Edits to a minibinder against a Prevotellaceae four helix bundle protein

The target was a four helix bundle protein from Prevotellaceae.

Target sequence: MELFYYRRLDVYRDAKQLAVNINEVLKSFPKEERYALTSQLQRASTSVMFNIAEGFGRYSSKERTHFLDIANGSLMEVSSQIELAEAYHYISTTQREEFDNQILSIVKQLAGLRKALLQSPNSSSLITK

Starting binder sequence: MSEEIKALFAEVFPDSSLGQAALKVLERRVEEGLSTEEEVVQFINESIRTGDFEAALRRFLNR

Backbone model:
Amino acid sequence: MELFYYRRLDVYRDAKQLAVNINEVLKSFPKEERYALTSQLQRASTSVMFNIAEGFGRYSSKERTHFLDIANGSLMEVSSQIELAEAYHYISTTQREEFDNQILSIVKQLAGLRKALLQSPNSSSLITK
Amino acid sequence: MSEEIKALFAEVFPDSSLGQAALKVLERRVEEGLSTEEEVVQFINESIRTGDFEAALRRFLNR
């Protein structure tokens, strides 16, 4: 039995890479942010991949989409925190734009996965028509 | 087709008539050597990235 099949999904791999990329820039944040923005960003960015994985530990599509919606909320949180990090000059505008692109890609993939999970049983018209 | 890839497909496209019909076709194509298992994984990811399972399936079946 292949418990970890969700690791083959690009959305999961991309969420992991976002968390890794965030962790790298956090190493350069001022120490006064350790229990503030640094901690908040680390929590929100890792929450994305963790909630995707948790969705695949659920038995129903409704429960799975609930965790995908939580992951999407965490992505919005990351985007806001990255914007603040840019405003504080902890990251460059180029870095913030790169994170925006990663976040946008994951948001689109979460929407596609959500749509796939919610397709109803009687959607056979493509084959039968 | 390996149980891993069948499980991945079923978890992404749960219990739909279209999904079950597609899985049978994909299994046959892999058995006949017309498609690889990695190509099936790529198809699953393409469906997610585009948000359009039916269009991705049509492109896959028309290759």

All structures and outcomes here were predicted by computation, not measured, and real binding may differ.

Let's talk about valine 12 to methionine, in the binder's first helix. It was predicted to hurt binding. Valine had rested against target Leu9 and Leu113, while methionine reached only Leu113. The binder's neighbouring Phe13 and Pro14 also lost target Ala116 and Leu117, suggesting that the longer side chain displaced that loop.

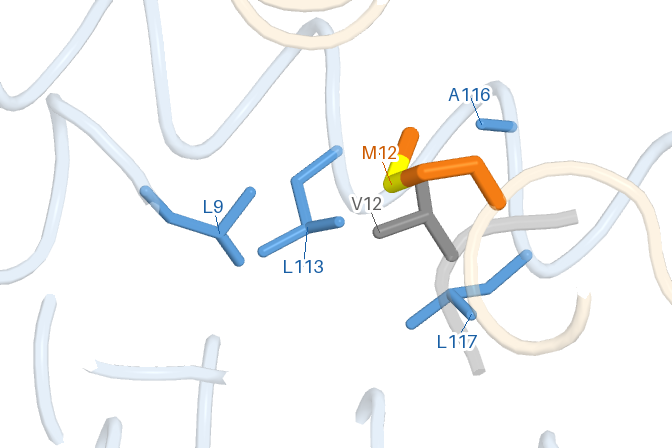
Valine 12 to methionine near target Leu9, Leu113, Ala116 and Leu117, with the old side chain gray, the new one orange and target residues blue. Throughout, dashed lines are the polar contacts of just the one model drawn; the text goes by what most predictions agree on, which may be fewer bonds.

The arginine 49 to lysine mutant, in the third helix, showed unchanged predicted binding. Lysine kept arginine's packing against target Asp10 and Gln109 and its salt bridge to Asp10, but dropped the one to Asp14, which was apparently dispensable.

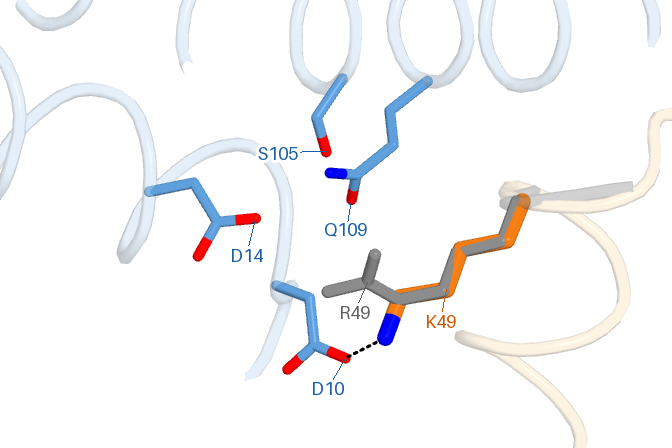
Arginine 49 to lysine near target Asp10, Asp14 and Gln109.

Glutamate 4 to leucine, in the first helix, was modelled as affinity-lowering. Glutamate had formed a salt bridge with target Arg8, while lying near the like-charged Glu2. Leucine touched target Glu2 and Tyr5, but removing the repulsion and adding packing seemingly did not repay the lost charge pair.

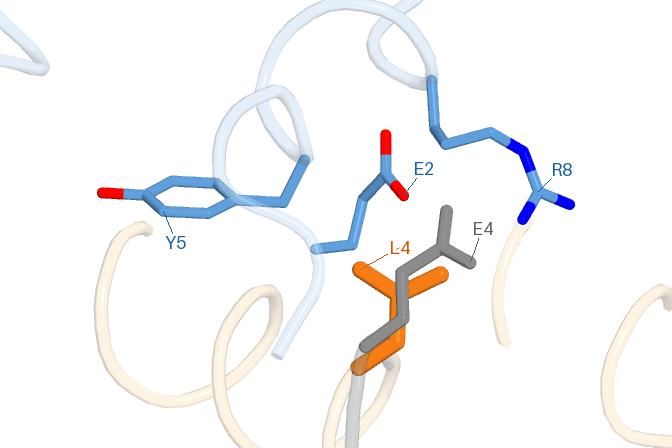
Glutamate 4 to leucine near target Glu2, Tyr5 and Arg8.

The arginine 58 to lysine mutant was expected to bind about as well as the template, the best design so far. Neither side chain made lasting contact with the target from this fourth-helix position. Binder Ser16 newly touched target Pro121, to no evident benefit.

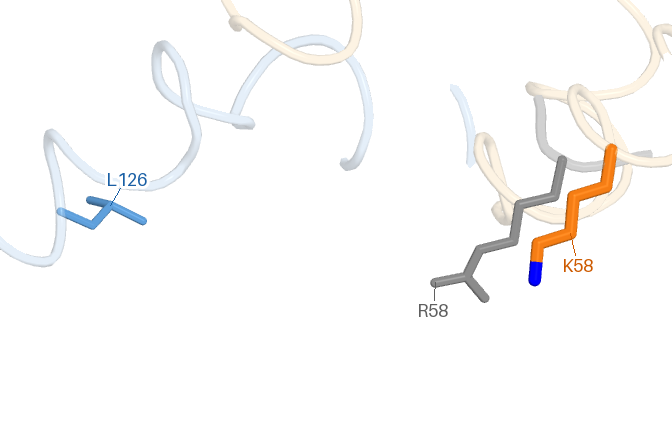
Arginine 58 to lysine near target Leu126.

What arginine 58 to glutamate did, basically, was leave predicted binding as it was. Glutamate also stayed clear of the target, so even a charge reversal seemed to matter little here.

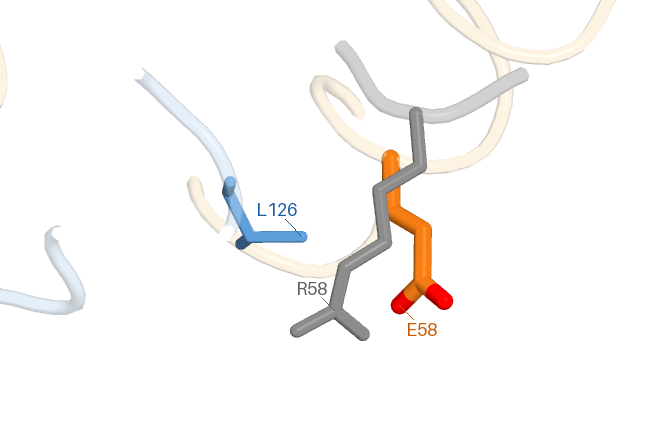
Arginine 58 to glutamate near target Leu126.

Take leucine 18 to methionine, in the second helix, with glutamate 38 to asparagine, in the third. The pair made no real difference to predicted binding. Leucine had only grazed target Ser124, and methionine found no stable partner. Asparagine replaced glutamate's salt bridge to target Arg8 with a hydrogen bond, perhaps an adequate substitute.

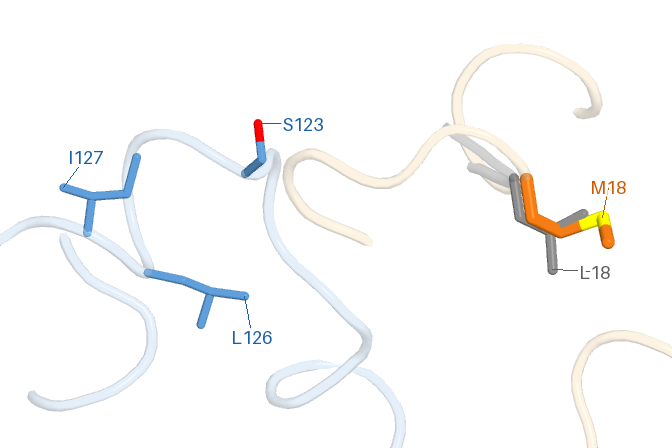
Leucine 18 to methionine near target Ser123, Leu126 and Ile127.

The mutant combining asparagine 45 to glutamine and glutamate 54 to asparagine showed greatly reduced predicted binding. It could not be placed reliably on the target, so its contacts were unknown. In the third helix, Asn45 had lain against target Leu9 and Asp10, hydrogen bonding to Asp10 and to the backbone of Arg8 and Asp10. Glu54, in the fourth, had merely brushed target Ser123. Glutamine's extra length may have broken the hydrogen bond network, though neither edit was tested alone.

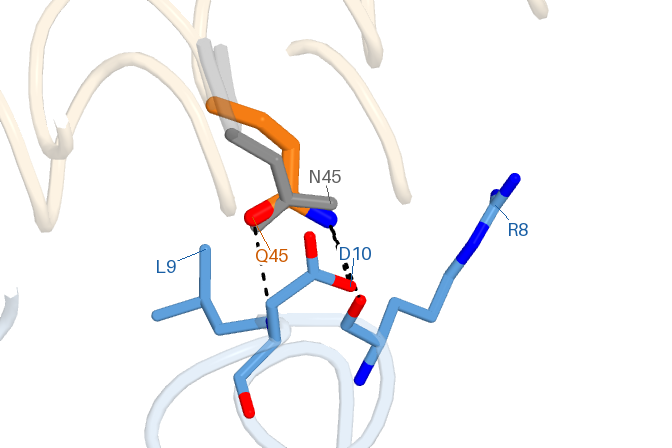
Asparagine 45 to glutamine near target Arg8, Leu9 and Asp10.

Leucine 18 to isoleucine was modelled as affinity-enhancing. Where leucine had hardly reached the target, isoleucine settled against Pro121, Asn122, Ser123 and Ile127 in its C-terminal tail. Binder Glu4, Ala7 and Ala21 also gained packing with target Arg8, Glu2 and Ile127, respectively. Branching nearer the backbone probably suited the tail better. This mutant became the template.

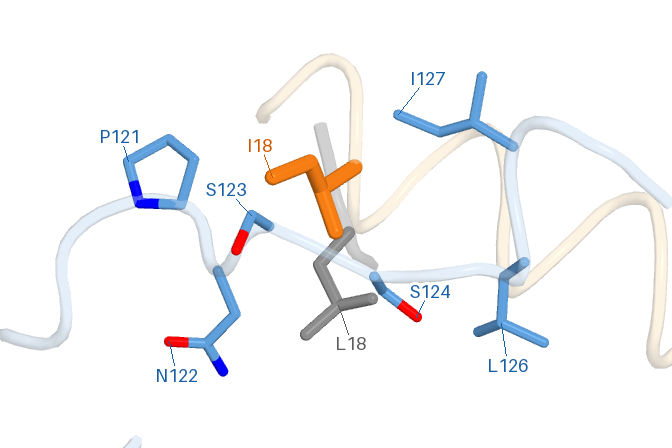
Leucine 18 to isoleucine near target Pro121, Asn122, Ser123 and Ile127.

The glycine 51 to glutamine mutant was expected to bind much as the template did. This loop position kept its backbone hydrogen bond to target Lys115. Glutamine added a hydrogen bond to the backbone of target Lys108 and packing against Ala111 and Gly112, which binder Ile48 now touched too. The contacts did not explain why nothing was gained.

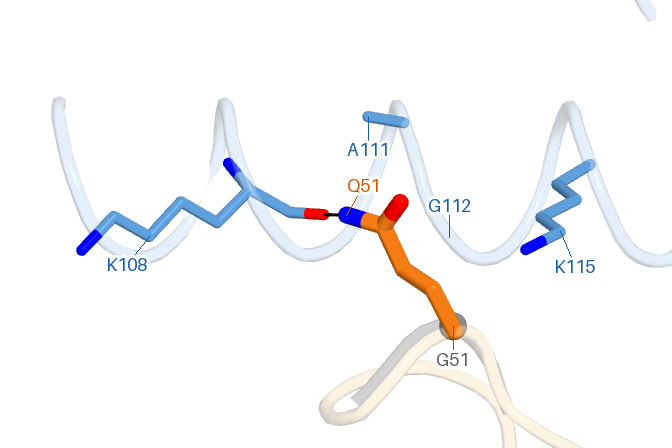
Glycine 51 to glutamine near target Lys108, Ala111, Gly112 and Lys115.

What isoleucine 18 to lysine did was reduce predicted binding. Lysine kept none of isoleucine's hold on the target's tail, plausibly because a flexible, charged chain fitted it poorly. Binder Glu4 and Ala7 lost packing as well, although Glu11 gained a hydrogen bond to target Tyr5.

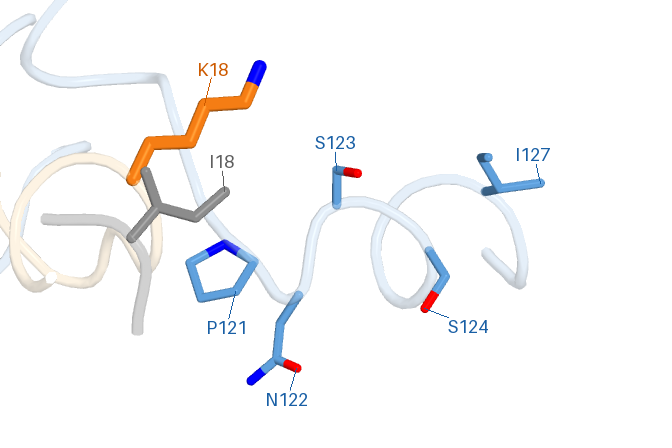
Isoleucine 18 to lysine near target Pro121, Asn122, Ser123 and Ile127.

Let's turn to glutamate 11 to glycine, in the first helix. It was predicted to help binding. Glutamate had leaned on target Tyr5 and Arg64 and formed a salt bridge with Arg64. Glycine retained only the backbone hydrogen bond to Arg64, and binder Val12 lost target Leu9. These losses did not account for the gain, though confining a charged side chain may have been costly. The edit joined the template.

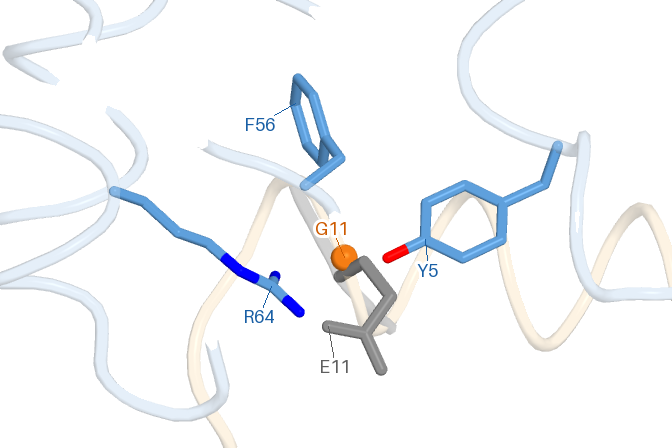
Glutamate 11 to glycine near target Tyr5, Phe56 and Arg64.

The mutant with isoleucine 5 to valine and glycine 19 to alanine showed improved predicted binding. In the first helix, valine skimmed target Arg8 just as isoleucine had. In the second, alanine came faintly against target Pro121, where glycine had made no lasting contact. Alanine may have steadied its helix, but neither edit could be credited separately. Both entered the template.

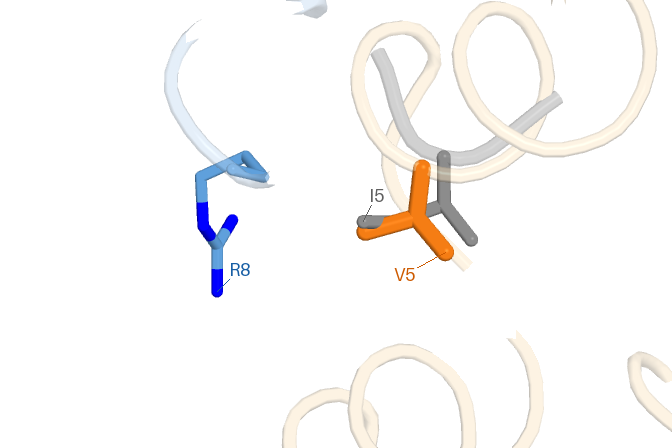
Isoleucine 5 to valine near target Arg8.

Alanine 7 to glutamate with proline 14 to glycine was computed to be affinity-lowering. Glutamate kept alanine's first-helix contacts with target Glu2 and Tyr5 and added a hydrogen bond to the Glu2 backbone. Glycine gave up proline's packing against target Leu117 and Gln119. A looser loop was one possible cause, and a new negative charge near target Glu2 was another.

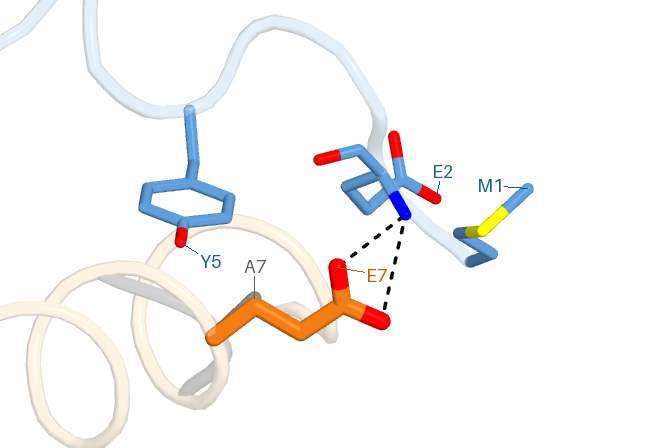
Alanine 7 to glutamate near target Met1, Glu2 and Tyr5.

The alanine 22 to arginine mutant was expected to bind less avidly than the template. Neither residue engaged the target from this second-helix position, yet binder Leu8, Phe53 and Glu54 lost their packing with target Arg8, Pro121 and Ser123, respectively. The bulky arginine may have shifted the binder's helices.

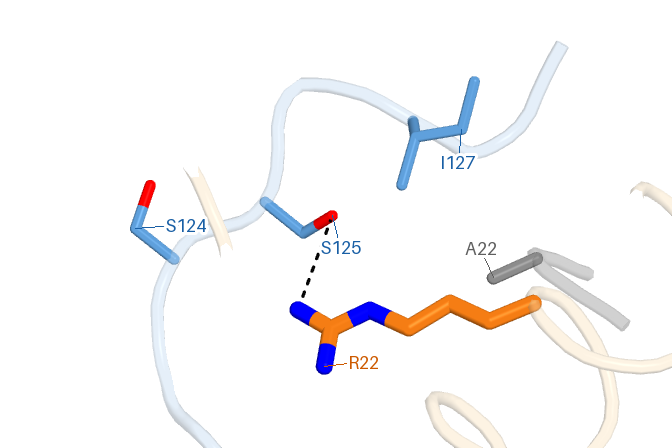
Alanine 22 to arginine near target Ser124, Ser125 and Ile127.

Arginine 29 to histidine basically left predicted binding where it was. This second-helix position lay away from the target with either side chain, which probably explained the tolerance.

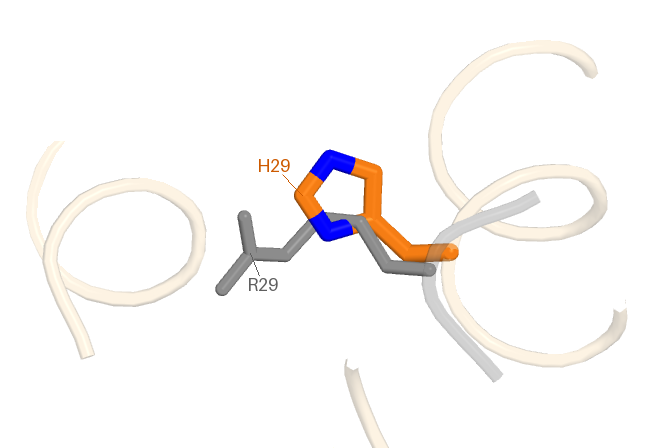
Arginine 29 to histidine, with no target residue close enough to be drawn.

Consider glutamate 4 to leucine together with glycine 51 to threonine. The pair was predicted to hurt binding severely. Leucine kept contact with target Tyr5 but lost the packing and salt bridge with Arg8, and binder Leu8 also left Arg8. Threonine preserved the backbone hydrogen bond to target Lys115 and rested against it, while binder Ile48 gained target Gly112. Leucine 4 alone had set back an earlier template, so it probably contributed, but threonine's share was unknown.

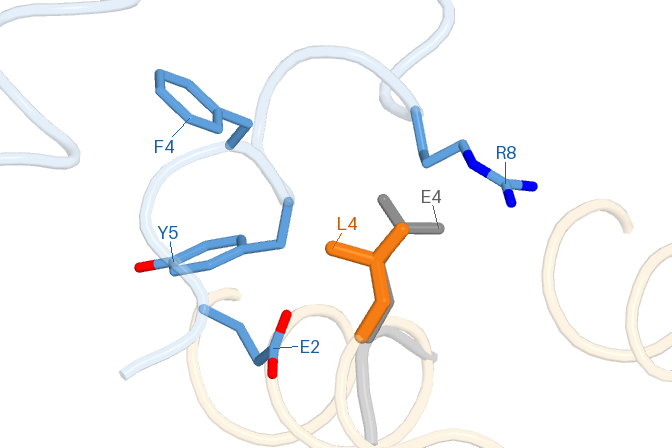
Glutamate 4 to leucine near target Glu2, Phe4, Tyr5 and Arg8.

The best design carried leucine 18 to isoleucine, glutamate 11 to glycine, isoleucine 5 to valine and glycine 19 to alanine. It was predicted to bind far better than the starting design, through a confidently modelled interface.

Final binder sequence: MSEEVKALFAGVFPDSSIAQAALKVLERRVEEGLSTEEEVVQFINESIRTGDFEAALRRFLNR

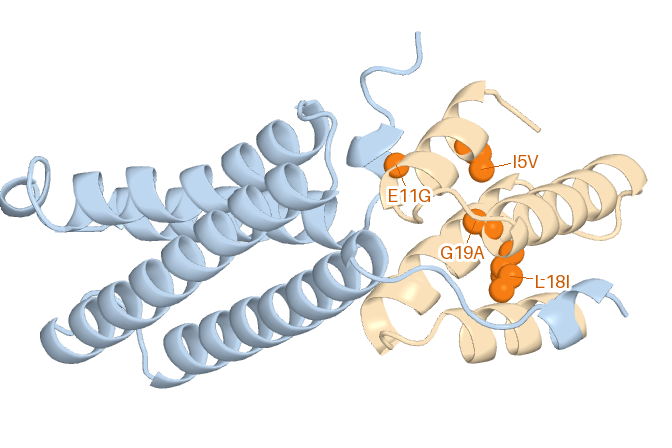
The whole final complex, with the target pale blue, the binder pale orange and side chains that differ from the start as orange spheres.

Around target Arg8 and Asp10, the predictions favored polar partners: a negative charge at binder position 4, glutamate or a hydrogen-bonding amide at 38, probably the short amide of Asn45, and a positive side chain at 49. Elsewhere they favored compact hydrophobic groups, with binder Val12 against target Leu113 and Ile18 against Pro121 and Asn122. Binder Leu8, Phe13, Pro14 and Ile48 supplied further packing against target Tyr5, Ala116, Leu117 and Leu113, respectively.

Binder positions 11 and 51 held target Arg64 and Lys115 through backbone hydrogen bonds, and glycine sufficed at both. Val5 and Ala19 were favored as a pair, while positions 29 and 58 tolerated the substitutions tried. The predictions argued against leucine at 4, methionine at 12, lysine at 18 and arginine at 22, and, as pairs, against glutamine 45 with asparagine 54, glutamate 7 with glycine 14, and leucine 4 with threonine 51.